User: How does this minibinder sit on non-specific lipid-transfer protein 3 from Brassica napus?

Target: ALSCGTVSGNLAACIGYLTQNGPVPTACCSGVTSLNNMARTTPDRQQACRCLVGAANALPTINVARAAGLPKACGVNIPYKISKTTNCNSVK

Starting design: DEGVSNEELRNMIFFLEYVIRYIERVLRTGAAANDADRREYEEMLRMFRARLRSLRRELRRRIARGEAQ

Computed backbone of the complex, before any changes:
């Protein structure tokens, strides 16, 4: 099962991008891609969603627009938007 | 925080723990691109450690009140 430790580990390299200006690091996109590949079932994607909502709420300085655009910036198709209030039970 | 569920609070803590470890590694290994980036990582580390302490305090408070484990 997908854990928030695994989710967090894959996205840690994104932190500078999500809180500062600048380009998306290669390591960040590698992590986004890996996470997308791991979240194969609806329950996995819902769990990843819950982890990401938690991450968004943990970061007082998060740039929400950069966070929302991160999948596209990394060339990853994620069919839902993550925010501080996303309803993860509605994620398919 | 305040109005978040216990599950969300634990997820926030997990994320901060990992990010703090990542930033510590960047600073320890000299991987920051320049002095400005290093200073930004140091500032993030200060802020995130403070946030983590606050969240851990809240979780401890909930456990003491029987609202979490």

Expert: All structures and effects here come from computational predictions, not measurements. Along the binder's first helix, Met12, Phe15, Leu16, Tyr18, Val19 and Tyr22 cover target helices rich in glycine and alanine. Binder Glu7 forms a salt bridge with target Arg50, and binder Glu8 hydrogen-bonds to target Asn57. From the second helix, Phe48 meets target Ile15 and Leu59, while Arg51 hydrogen-bonds to the target's backbone.

User: Should the binder mutation Y22L bind worse than the start?

Expert: Yes, it is predicted to bind worse. Binder Tyr22 lies against target Ala12, Ala13 and Ile15, whereas the leucine design has no reliable pose. A broad ring probably covers this patch better.

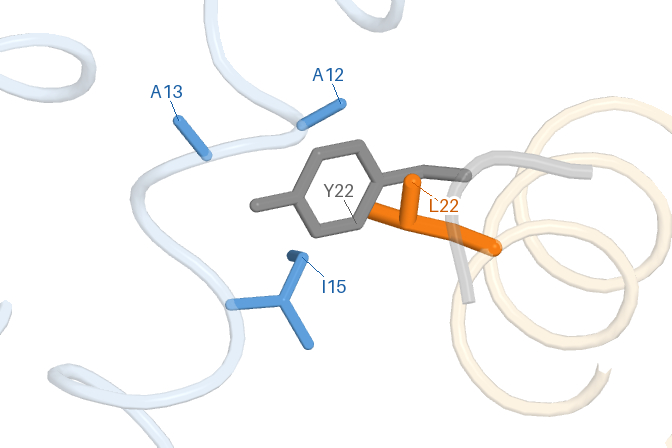
Y22L beside target Ala12, Ala13 and Ile15, with the old side chain gray, the new one orange and target residues blue. Dashes in these pictures mark polar contacts in a single prediction; a bond that most other predictions lack is treated as absent in the text.

User: Will the target be bound less tightly after Y18E?

Expert: No, about equally tightly in the prediction, so the start remains the current lead. Glutamate keeps the tyrosine's contacts with target Ser8 and Gly9 but loses Gly5, suggesting this ring is dispensable.

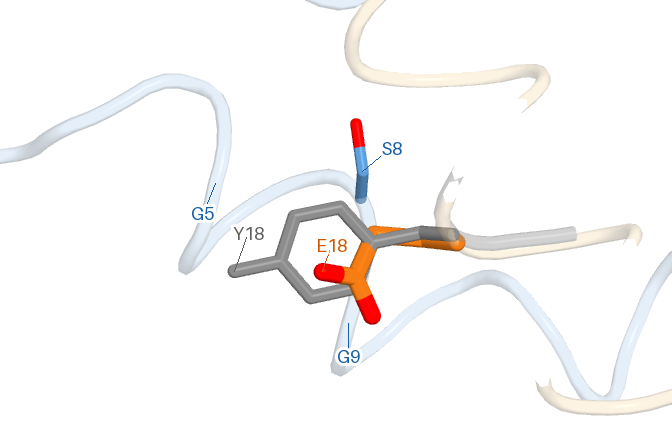
Y18E beside target Gly5, Ser8 and Gly9.

User: Is binding lost with M12V/E40Y?

Expert: Yes, predicted binding declines. Binder Met12 rests on target Gly54, Asn57 and Ala58, and binder Glu40 on target Gln20. The new design cannot be placed with confidence. Valine may lack methionine's reach, but either mutation could be responsible.

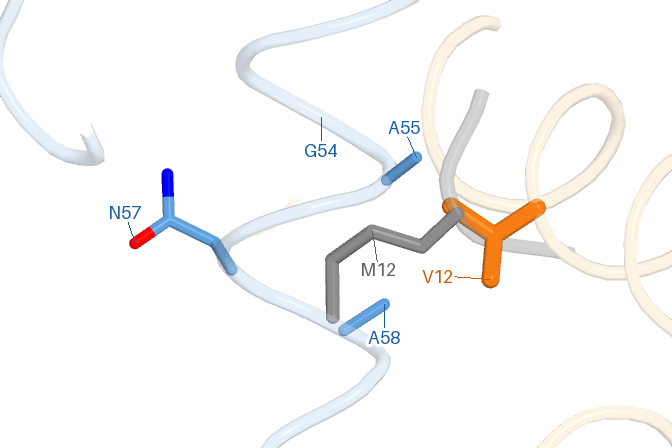
M12V beside target Gly54, Ala55, Asn57 and Ala58.

User: Would F15R/Y18Q make the binder better?

Expert: Probably not; it looks worse in the prediction. Binder Phe15 touches target Ser8, Ala55 and Leu59, next to the patch under binder Tyr18. With both replaced, the pose is uncertain. A charge on that largely nonpolar surface may be costly, though the two effects cannot be separated.

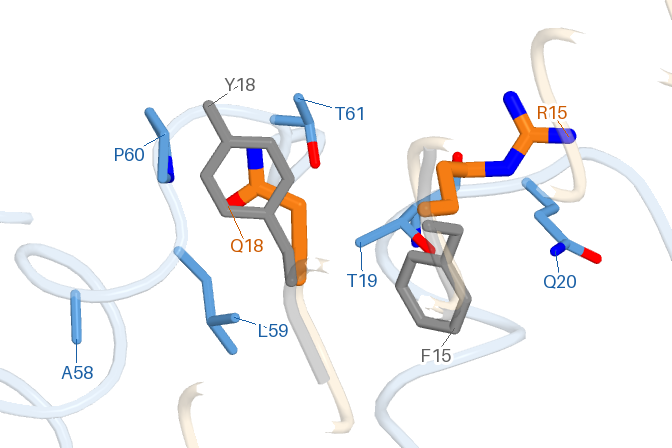
F15R/Y18Q, with the old binder overlaid on the new pose, near target Thr19, Gln20 and Ala58 through Thr61.

User: Give me a call on R51M: keep, cut, or indifferent?

Expert: Cut; modelled binding worsens. Binder Arg51 hydrogen-bonds to the backbone of target Asn57 and Ala58. Methionine's side chain cannot donate such bonds, which may explain why no clear pose emerges.

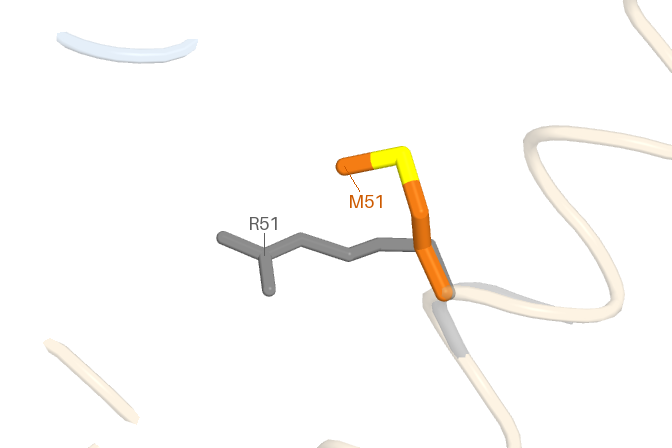
R51M, with the old binder overlaid on the new pose.

User: Should the E40S design bind worse than the current lead?

Expert: No, it is expected to bind better, and it becomes the current lead. On the binder's second helix, Glu40 presses against target Gln20, which serine only grazes. Less bulk or charge may suit this target loop.

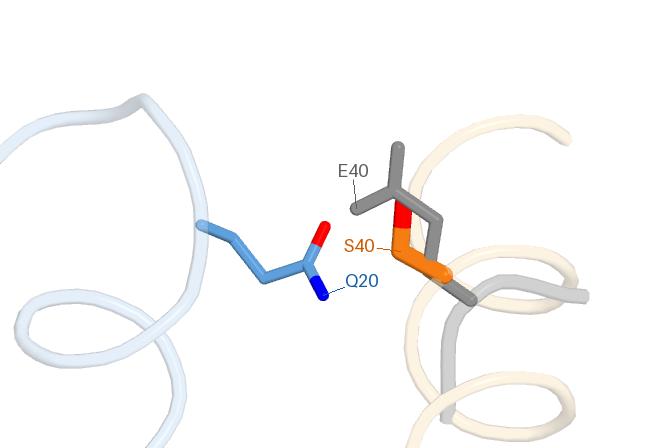
E40S beside target Gln20.

User: Will E8T loosen the hold on the target?

Expert: No, the predicted hold is far tighter, so E8T joins E40S. In the E40S design, binder Glu8 only brushes target Val53 and Gly54. Threonine settles against target Asn57, and binder Asn11 gains a hydrogen bond to the backbone of target Arg50. The shorter side chain may let the first helix seat more snugly.

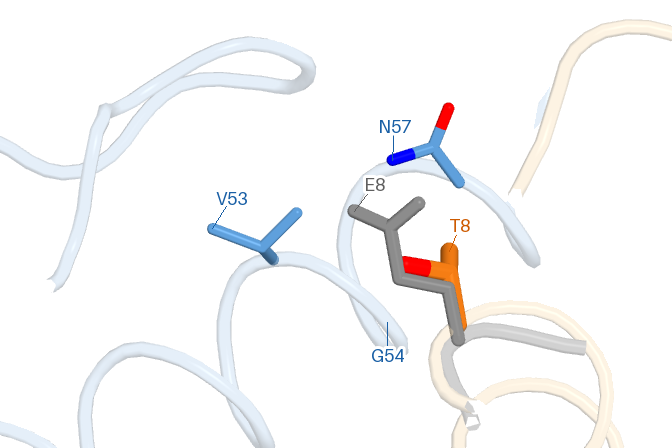
E8T beside target Val53, Gly54 and Asn57.

User: Is binding lost with R51K?

Expert: Yes, computed binding falls sharply. Binder Arg51 bonds to the backbone of target Asn57 and Ala58 and also leans on Pro60, while lysine hardly reaches Ala58. Positive charge alone seems unable to replace arginine's flat group of hydrogen-bond donors.

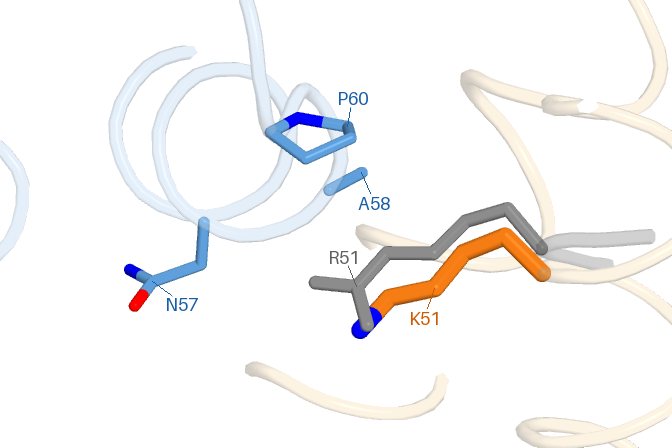
R51K beside target Asn57, Ala58 and Pro60.

User: Would T8H improve the binder?

Expert: Probably not; it is predicted to be far worse. Binder Thr8 fits against target Asn57, but the histidine design finds no dependable placement. Its ring may be too bulky so near the target helix.

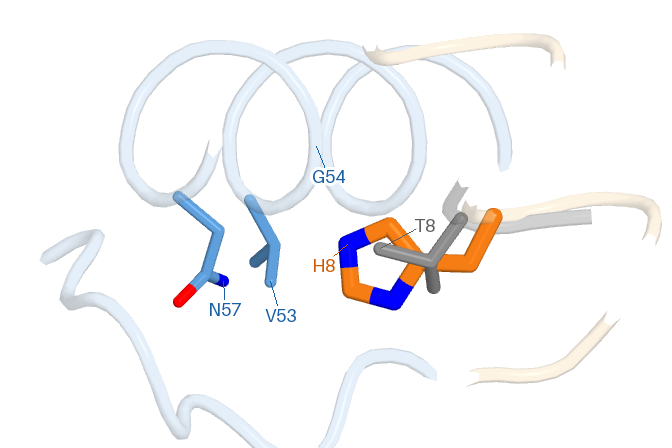
T8H beside target Val53, Gly54 and Asn57.

User: Keep, cut, or indifferent on R51W?

Expert: Cut; predicted binding worsens greatly, and the pose becomes uncertain. Despite its size, tryptophan probably cannot reproduce arginine's hydrogen bonds to target Asn57 and Ala58 while fitting beside Pro60.

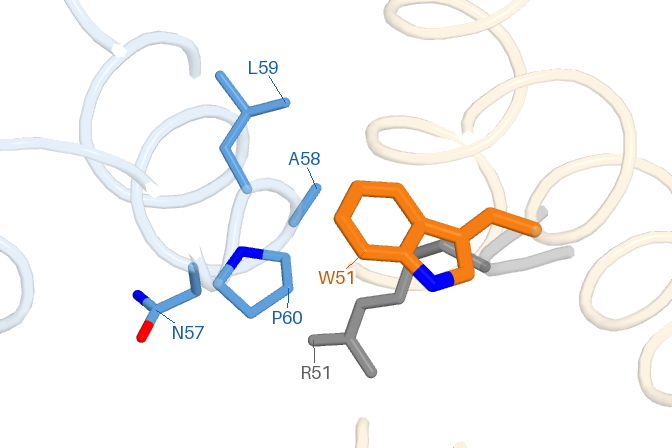
R51W beside target Asn57, Ala58, Leu59 and Pro60.

User: Should Y18V bind worse than the current lead?

Expert: No, it is predicted to bind better and is carried forward. Valine keeps the tyrosine's contact with target Ser8, while binder Phe14 takes over target Gly5. A compact nonpolar side chain may fit this shallow surface more easily.

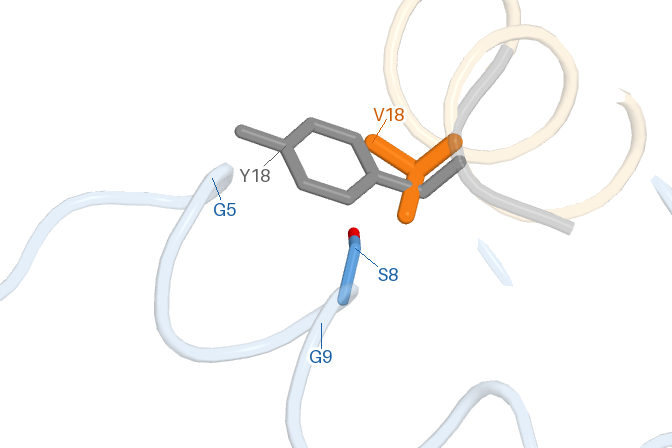
Y18V beside target Gly5, Ser8 and Gly9.

User: Will the target be held less tightly after Y22F?

Expert: No, modelled binding is about the same, and the current lead keeps Tyr22. Both rings cover target Ala12 and Ala13. Together with the leucine result, this suggests the ring matters more than its hydroxyl.

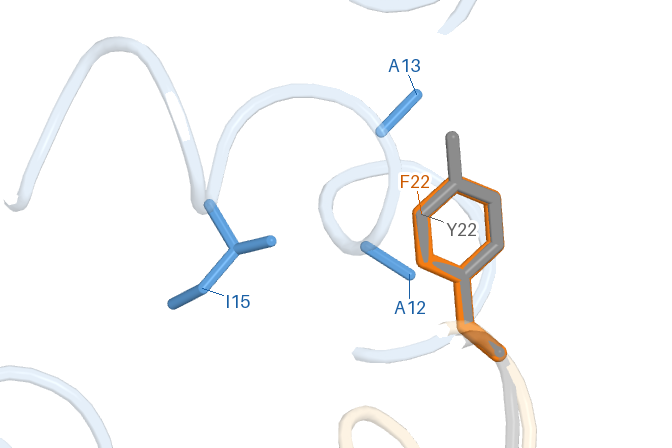
Y22F beside target Ala12, Ala13 and Ile15.

User: Does V18H cost any binding?

Expert: Yes, predicted binding declines. Histidine touches target Ser8 as valine does, but binder Phe15 loses target Ile15, and binder Met44 loses target Gly16. The larger, more polar side chain may disturb packing farther away.

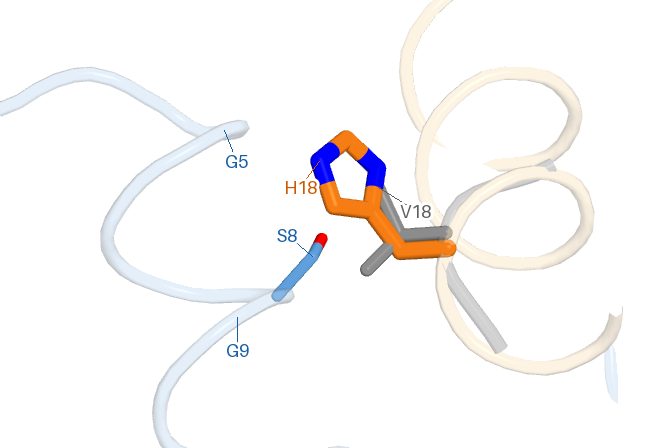
V18H beside target Gly5, Ser8 and Gly9.

User: Would L16M/R51I make a better binder?

Expert: Probably not; the prediction is far worse. Binder Met16 retains leucine's contact with target Ala58. Binder Ile51 still touches target Pro60 but lacks arginine's bonds to the backbone. The other Arg51 replacements point to that loss as the likely cause, although L16M is not tested alone.

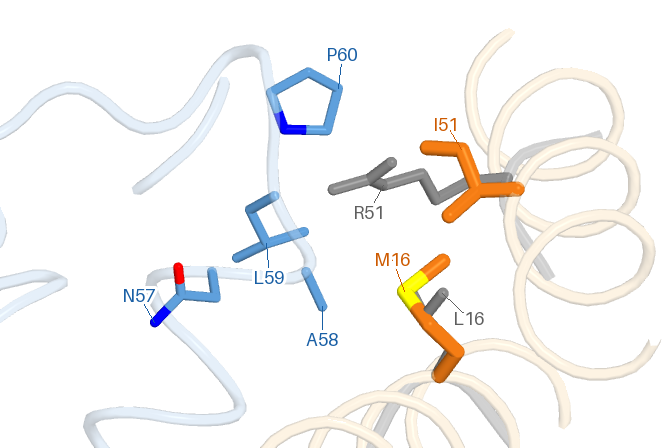
L16M/R51I beside target Asn57, Ala58, Leu59 and Pro60.

User: What is your call on V18E: keep, cut, or indifferent?

Expert: Cut; predicted binding is probably worse. Glutamate keeps target Ser8 and adds Gly9, while contacts elsewhere are both gained and lost, so they offer no clear explanation. The same residue can match tyrosine yet seem to trail valine because the standard of comparison has risen.

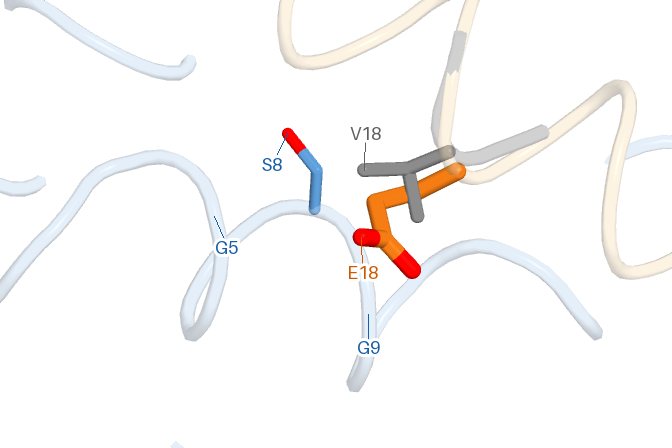
V18E beside target Gly5, Ser8 and Gly9.

User: Should the F14I/M44L design bind worse than the current lead?

Expert: No, it is expected to bind better, and both mutations stay. Binder Phe14 touches target Cys4 and Gly5, whereas isoleucine keeps only Cys4. Binder Leu44 trades methionine's contacts with target Ile15, Gly16 and Gln20 for Thr19, and binder Ile23 now reaches target Ile15. This repacking may improve the fit, but neither mutation can be credited alone.

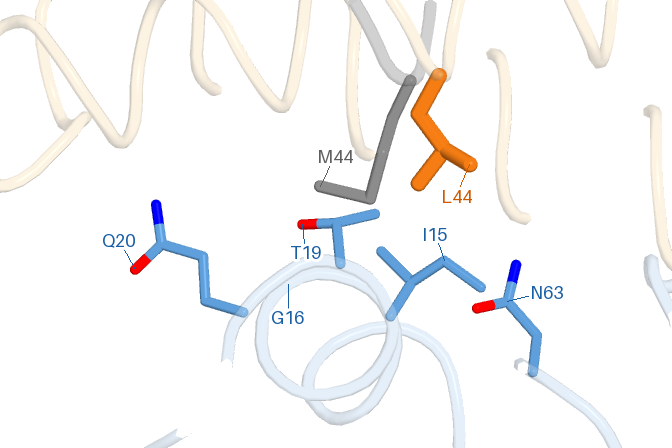
M44L near target Ile15, Gly16, Thr19 and Gln20.

User: Which design is best overall?

Expert: The one carrying E8T/F14I/Y18V/E40S/M44L. It has a confidently modelled interface and is predicted to bind far better than the start.

Its sequence: DEGVSNETLRNMIIFLEVVIRYIERVLRTGAAANDADRRSYEELLRMFRARLRSLRRELRRRIARGEAQ

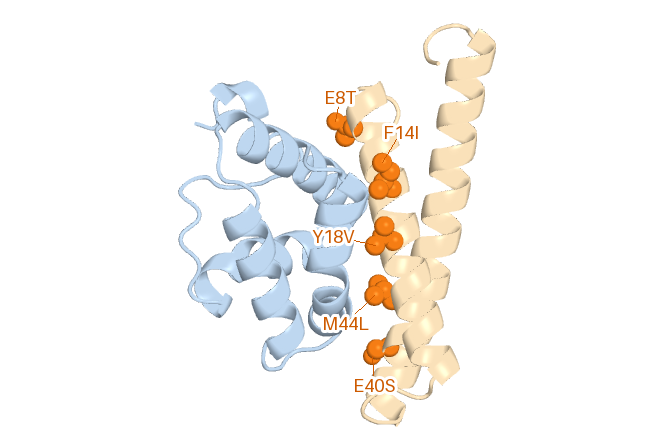
The final complex, with the target pale blue, the binder pale orange and side chains that differ from the start as orange spheres.

User: What does this target want from a binder?

Expert: The predictions favor arginine at binder position 51, bonding to the backbone of target Asn57 and Ala58 at the end of a helix, and an aromatic ring at 22 over target Ala12 and Ala13. They also favor compact side chains on the binder: threonine at 8, valine at 18 and serine at 40. Binder Ile14 and Leu44 are supported only as a pair.

Binder Met12 and Phe15 supply nonpolar packing and seem worth retaining, though each is changed only alongside another mutation. The binder's Glu7 salt bridge and Phe48 packing persist but are untested. The predictions argue against replacing binder Arg51, even with lysine, and against leucine at 22, histidine at 8 or 18, and probably glutamate in place of Val18.